Scientist: The target is a MoaD/ThiS family protein from Bacillota. Its site spans a strand surface, neighbouring loops and a tail of phenylalanines and glycines.

The target sequence is: MNITVKLYSVFRLEYDNYNSYNGEKGLKVDLDRNSTILDLLRMLKIDPQRVSLVRVNERIVKDYNSILSSGDTIELFPFFGGG

The starting minibinder, 86 residues long, is: SLEEDIEDIRELLENAAKEVVEELEEVREKLEKGDLEEAKKMLRDAFNEAEEYIENIVEPFSNVPISPEELRNVFMSLVKEELRKQ

Predicted structure:
């Protein structure tokens, strides 16, 4: 399944150091079906403890075991002190 | 909606305020040891980092009519609230 990931603050800077990040369009990511937010973080090599807030389709989701759907837009906001 | 975005900003600011309060505990330890100049630097750095972070994370909320000064005031109020919970 294909999703869009938007990285903010230090997450964007860390990603942009190694790859081109397309700002407001976000990053296209392919995940296996039934992948969760936690699976996405694992793929992106983002420690879940560094994440302050996750939005899925502009709504906060706090349960990282939530299953993602194709076409979802995921926004990842870091903590500032750990990142 | 505007109301949902305001609540999302508030939660991000609350999380940042909790981080600052944790850093202030280290500042307190430096003060107790008499490391005054180091404590001042840590305090200044913690708030400068928080301010920069706040400016960067409001990007997706461009339709919310809140000034940087208003954001700073809300943030400082949240820091004070977190300190009272100690």
């Amino acid at each position: 399944m294909n999703i869009t990931v938007k990285l903010y603050s230090v997450f964007r800077l860390e990603y942009d150091n190694y790859n081109s990040y397309n700002g407001e369009k976000g990053l296209k990511v392919d995940l296996d079906r039934n992948s969760t937010i936690l699976d996405l973080l694992r793929m992106l090599k983002i420690d879940p403890q560094r994440v302050s807030l996750v939005r899925v389709n502009e709504r906060i989701v706090k349960d990282y075991n939530s299953i993602l759907s194709s076409g979802d837009t995921i926004e990842l906001f870091p903590f500032f002190g750990g990142g | 909606s505007l109301e949902e975005d305001i609540e999302d900003i508030r939660e991000l600011l609350e999380n940042a305020a909790k981080e600052v309060v944790e850093e202030l505990e280290e500042v307190r330890e430096k003060l107790e040891k008499g490391d005054l100049e180091e404590a001042k630097k840590m305090l200044r750095d913690a708030f400068n980092e928080a301010e920069e972070y706040i400016e960067n994370i409001v990007e997706p909320f461009s339709n919310v009519p809140i000034s940087p000064e208003e954001l700073r005031n809300v943030f400082m109020s949240l820091v004070k609230e977190e300190l009272r919970k100690q």

Colleague: Every structure and outcome here is a computed prediction, untested by experiment.

Scientist: The first design combines Glu11Ala, Ala16Leu and Ile57Met. Binder Glu11 touches target Leu53 and forms a salt bridge with Lys62, while binder Ala16 and Ile57 meet target Phe80 and Phe77, respectively. How does affinity change?

Colleague: It probably falls, so the starting design remains the parent. No reliable binding arrangement emerges, leaving the cause unclear.

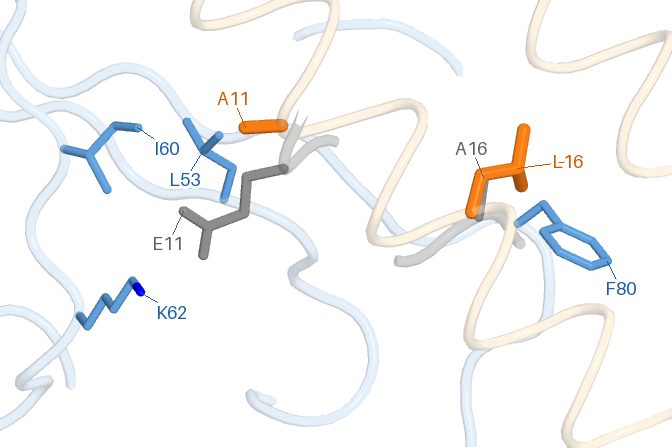
Glu11Ala and Ala16Leu, with old side chains gray, new ones orange, and target Leu53, Ile60, Lys62 and Phe80 blue. Only one of the repeated predictions is pictured each time, with dashes for its possible hydrogen bonds; only those that persist from model to model count as bonds in the text.

Scientist: In the binder's first helix, Asp8 pairs with target Arg55 and touches Ile60. Does Asp8Thr weaken or strengthen association?

Colleague: It greatly strengthens predicted association and joins the parent. Threonine hydrogen-bonds to target Arg55 and rests against it and Phe77, plausibly because a hydroxyl plus a methyl suits this partly polar, partly aromatic patch.

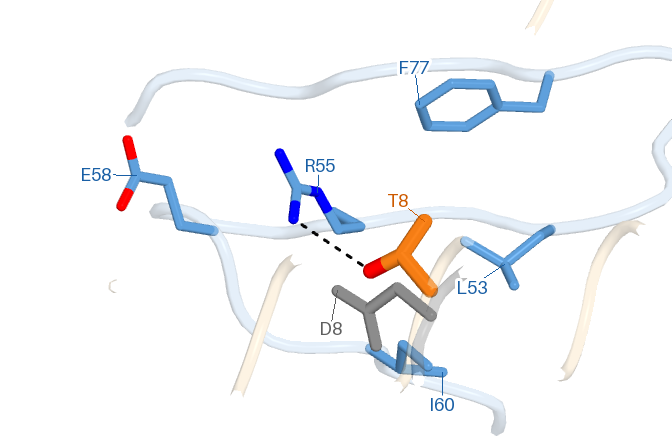
Asp8Thr beside target Arg55, Ile60 and Phe77.

Scientist: Binder Ser1 hydrogen-bonds through its backbone to target Glu58, and Ala46, in the binder's second helix, grazes target Phe80. Do Ser1Asn and Ala46Ile disrupt association?

Colleague: No, modelled association improves, and both carry forward. Their contacts stay the same, though binder Glu4 no longer sits near target Glu58, perhaps easing repulsion.

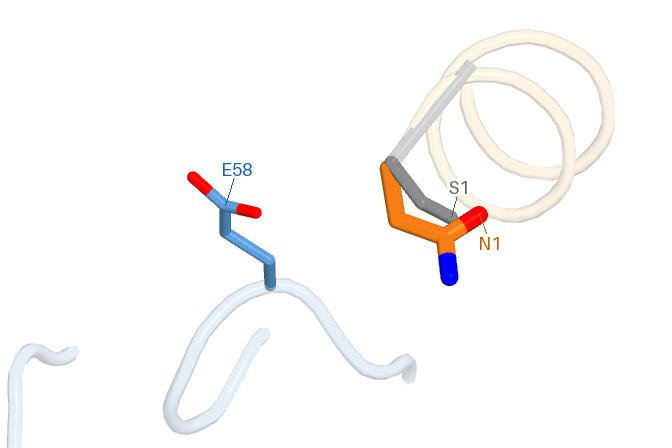
Ser1Asn beside target Glu58.

Scientist: What about Ile6Leu, Glu19Gly and Asn63Lys? Of these, only Glu19 steadily engages the target, touching Phe79 and Phe80 and hydrogen-bonding to the tail's backbone. How does affinity respond?

Colleague: It probably stays about level, so the parent is unchanged. Glycine hardly reaches target Phe80, suggesting that the glutamate's contacts are dispensable.

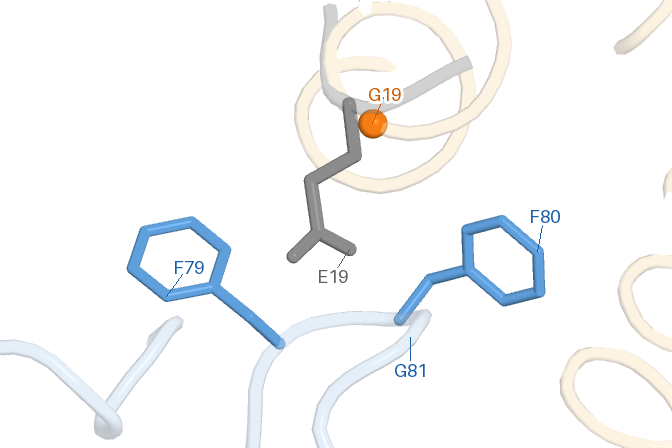
Glu19Gly beside target Phe79, Phe80 and Gly81.

Scientist: Next come Asn1Lys, Asn15Leu, Tyr53Asp and Phe61Leu. In the parent, Asn1 hydrogen-bonds to target Glu58, Asn15 to target Ser52, and Tyr53 to target Pro78's backbone, while Phe61 lies against target Arg55 and Phe77. Weaker or stronger?

Colleague: Far weaker in the prediction. Those hydrogen bonds disappear, Asp53 bonds to target Gly81 instead, and Leu61 only brushes target Arg55. Losing two aromatic rings probably adds to the cost.

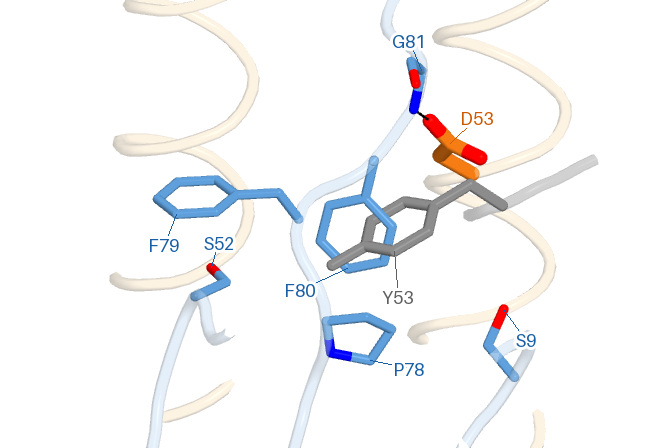
Tyr53Asp beside target Pro78, Phe79, Phe80 and Gly81.

Scientist: Binder Glu11 meets target Leu53 and Lys62, while binder Val20 and Glu23 touch target Phe80. Do Glu11Asp, Val20Phe and Glu23Asp disrupt association?

Colleague: Yes, severe disruption is predicted. Phe20 still meets target Phe80, but neither aspartate holds a contact, perhaps because each is a carbon shorter than glutamate.

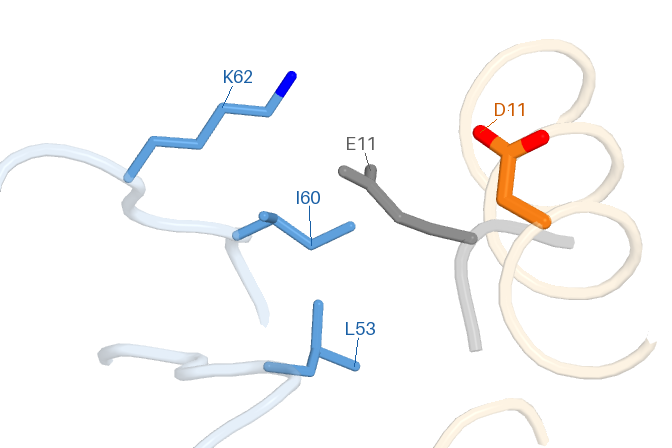
Glu11Asp beside target Leu53, Ile60 and Lys62.

Scientist: Binder Asn56, in the second helix, has no lasting target contact. How does Asn56His change affinity?

Colleague: It lowers the expected affinity. Histidine merely skims target Ser9, and the contacts don't explain the loss.

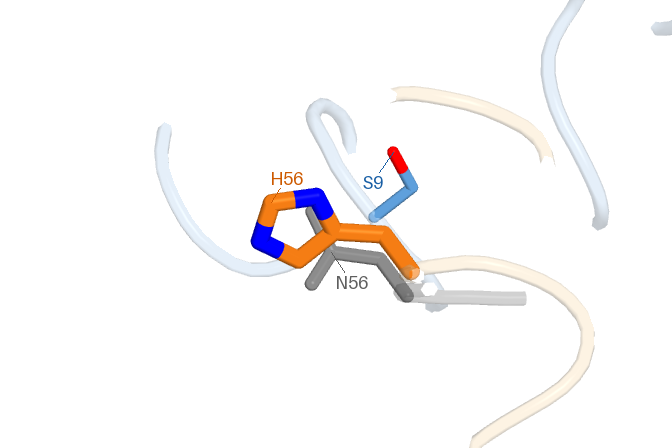
Asn56His beside target Ser9.

Scientist: Binder Asn15 hydrogen-bonds to target Ser52 and touches Phe79, and binder Ala50 sits against target Phe80. Do Asn15Val and Ala50Phe weaken or strengthen association?

Colleague: They sharply weaken computed association. Both still touch their target rings, but the bonds to Ser52 vanish, as does binder Tyr53's bond to target Pro78. Valine's side chain cannot hydrogen-bond, and the bulky phenylalanine may displace the tyrosine.

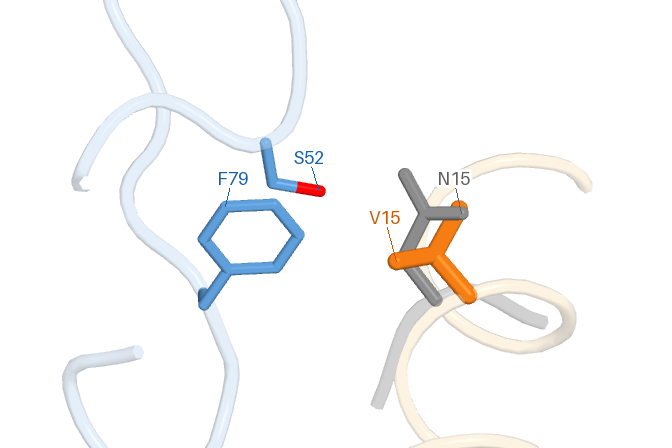
Asn15Val beside target Ser52 and Phe79.

Scientist: Consider Glu22Arg, Phe47Ile, Asn56His and Pro60Ala. Among the old residues, only Pro60 has a steady partner, target Tyr8. Is association disrupted?

Colleague: No, it is predicted to improve, and all four enter the parent. The binder shifts, and His56 lies against target Tyr8 and hydrogen-bonds to Arg12 and Ser9's backbone. Binder Ala60 touches target Tyr8 and Phe77, and its backbone bonds to Arg55, which binder Thr8 releases. Since Asn56His alone is unfavorable, its new contacts may depend on the shift.

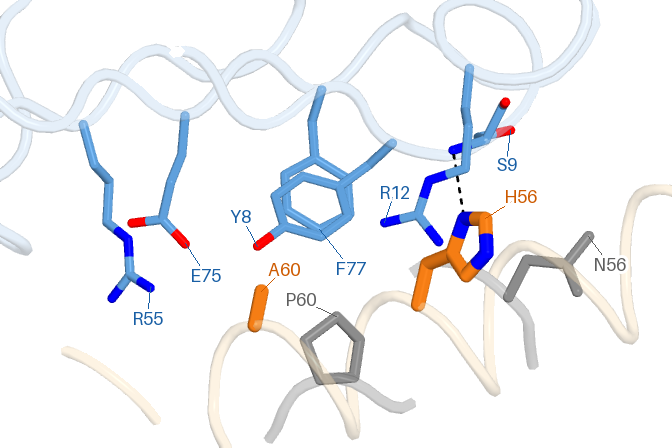
Pro60Ala and Asn56His beside target Tyr8, Ser9, Arg12, Arg55 and Phe77.

Scientist: Now take Glu49Phe, His56Ser and Glu59Phe. Besides those histidine contacts, binder Glu49 touches target Val10 and Phe80 and bonds to Gly81's backbone, and binder Glu59 forms a salt bridge with target Arg12. What happens to affinity?

Colleague: It probably drops steeply. Phe49 keeps packing but loses the hydrogen bond, Phe59 meets target Glu24, and Ser56 retains the bond to target Ser9. None engages target Arg12, and binder Glu52's new salt bridge there apparently cannot compensate.

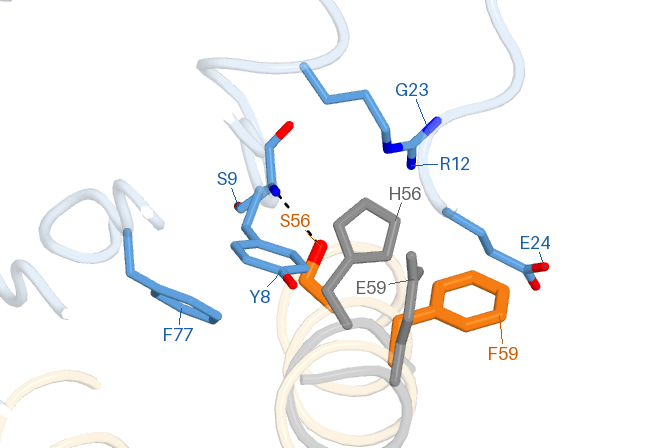
His56Ser and Glu59Phe beside target Tyr8, Ser9, Arg12 and Glu24.

Scientist: Another design has Glu23Met, Lys30Tyr, Asn48Asp and Tyr53Glu. Binder Glu23 grazes the target's tail, Lys30 and Asn48 lack steady partners, and Tyr53 touches target Ser9, Phe77 and Phe80 while bonding to Pro78. Is association weaker or stronger?

Colleague: Much weaker, as modelled. Met23 settles against target Phe80, but Glu53 keeps only its contact with that same ring. Losing the tyrosine is a likely cause, though this design doesn't isolate it.

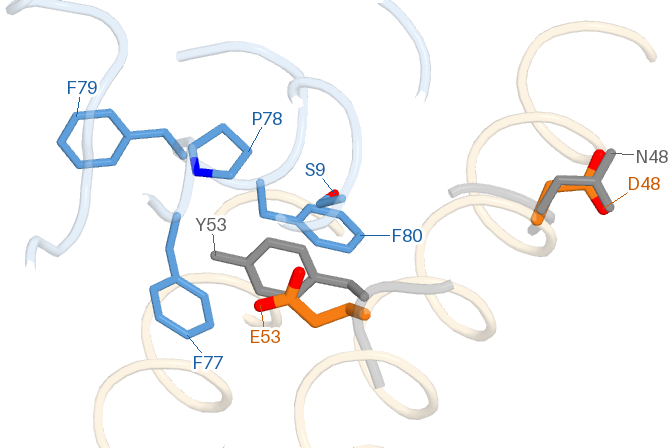
Tyr53Glu and Asn48Asp with target Ser9, Phe77, Pro78 and Phe80.

Scientist: Binder Glu19 rests on target Phe80, binder Glu23 skims the tail, and binder Met42 makes no stable target contact. Do Glu19Gly, Glu23Met and Met42Lys disrupt association?

Colleague: No, predicted association improves, making this the parent. Gly19 scarcely touches the target, but Met23 lies against target Phe80 and Gly81, and binder Arg22 gains a hydrogen bond to Phe80's backbone. Flexible, nonpolar methionine plausibly suits that ring, although the credit belongs to the set.

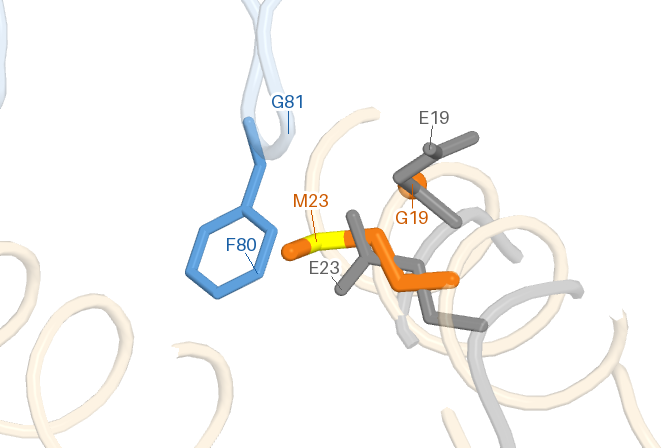
Glu23Met and Glu19Gly beside target Phe80 and Gly81.

Scientist: Binder Tyr53 still contacts target Ser9, Phe77, Pro78 and Phe80. How does Tyr53Glu alone change affinity?

Colleague: It probably lowers it greatly. Glutamate just brushes target Ser9 and Phe80, and binder Ile57 loses target Phe77. A carboxylate seems a poor substitute for a ring that fills a nonpolar site and a hydroxyl that donates a hydrogen bond.

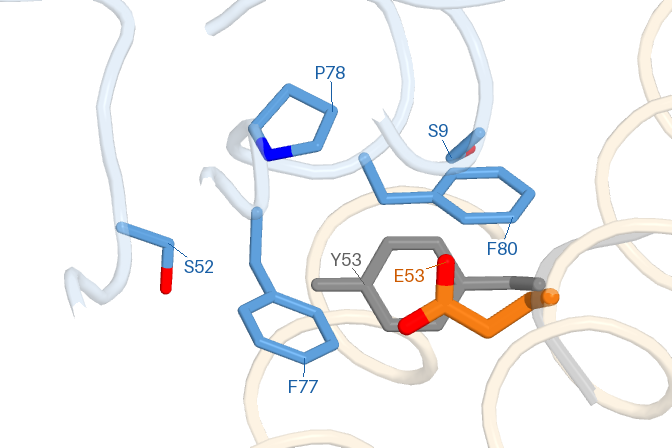
Tyr53Glu beside target Ser9, Phe77, Pro78 and Phe80.

Scientist: Binder Glu49 meets target Val10, Phe80 and Gly81, and Phe61, in a binder loop, meets target Arg55 and Phe77. Do Glu49Gln and Phe61Met weaken or strengthen association?

Colleague: They weaken it in the prediction. Gln49 keeps the tail contacts but loses target Val10, and Met61 hardly reaches target Arg55. Binder positions 53, 57 and 61 all lose target Phe77, which may explain the decline.

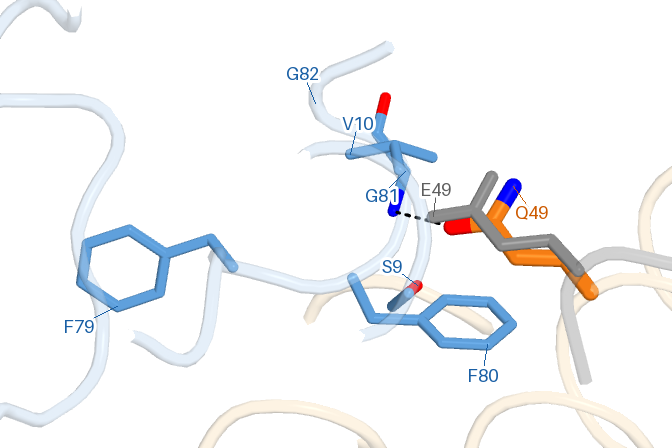
Glu49Gln beside target Val10, Phe80 and Gly81.

Scientist: What of Leu12Ala, Val20Asn, Met23Leu and Ala50Lys? Leu12 touches target Leu53 and Phe77, and the others touch target Phe80. Is association disrupted?

Colleague: Yes, computed association suffers badly. Ala12 loses both partners, while the others still reach target Phe80. Lost packing on the strands and polar groups around that ring could both contribute.

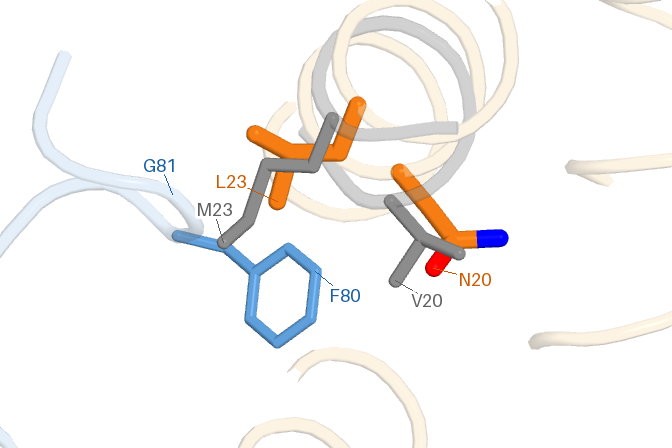
Met23Leu and Val20Asn beside target Phe80 and Gly81.

Scientist: Take Asp5Trp, Met23Asp, Tyr53Trp and Ala60Val. Binder Asp5 pairs with target Arg55, binder Met23 and Tyr53 hold the tail, and binder Ala60 meets target Tyr8, Arg55 and Phe77. How does affinity change?

Colleague: It probably falls a long way, so the parent stays. The binder cannot be placed with confidence, so contacts offer no explanation.

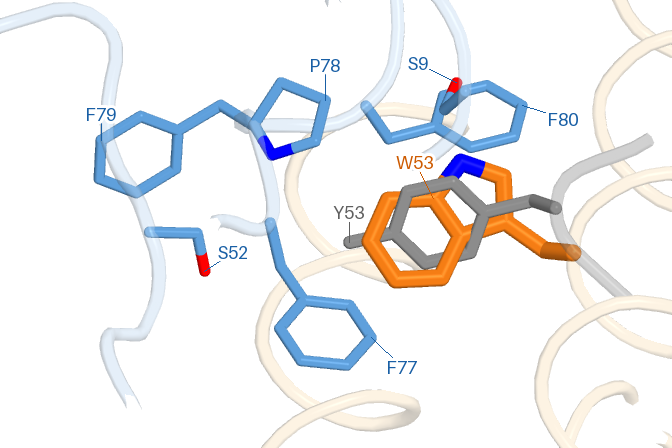
Tyr53Trp with target Ser9, Phe77, Pro78 and Phe80.

Scientist: Which design is best overall?

Colleague: The one carrying Ser1Asn, Asp8Thr, Glu19Gly, Glu22Arg, Glu23Met, Met42Lys, Ala46Ile, Phe47Ile, Asn56His and Pro60Ala. It has a confidently modelled interface and is predicted to bind far better than the start.

Its sequence is: NLEEDIETIRELLENAAKGVVRMLEEVREKLEKGDLEEAKKKLRDIINEAEEYIEHIVEAFSNVPISPEELRNVFMSLVKEELRKQ

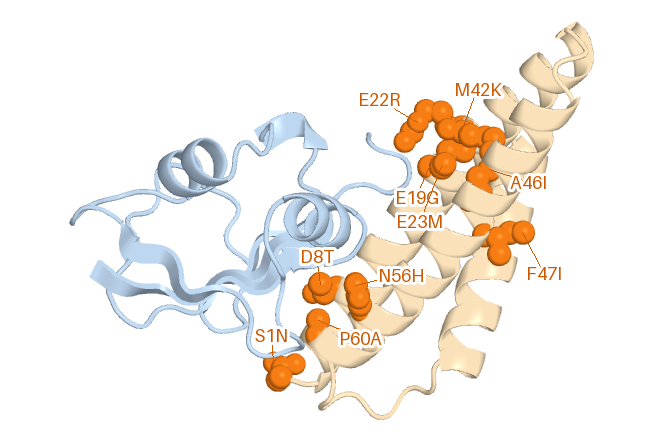
The final complex, with the target pale blue, the binder pale orange and side chains that differ from the start as orange spheres.

Scientist: So what does this target want from a binder?

Colleague: The predictions favor nonpolar cover for two target rings: binder Leu12, Ile57, Ala60 and Phe61 around target Phe77, and binder Ala16, Val20, Met23 and Ala50 around target Phe80. Binder Tyr53 spans both and hydrogen-bonds to the target backbone. That tyrosine and the small, neutral Thr8 have the clearest support, from single mutations.

Around this core, the favored design places Asp5 by target Arg55, His56 and Glu59 by target Arg12, and Arg22 and Glu49 along the tail's backbone. The predictions argue against an acid at binder position 53. More tentatively, since these mutations come in groups, they discourage shortening binder Glu11 or Leu12, enlarging Ala50, or replacing Asn15, Glu59 or Phe61.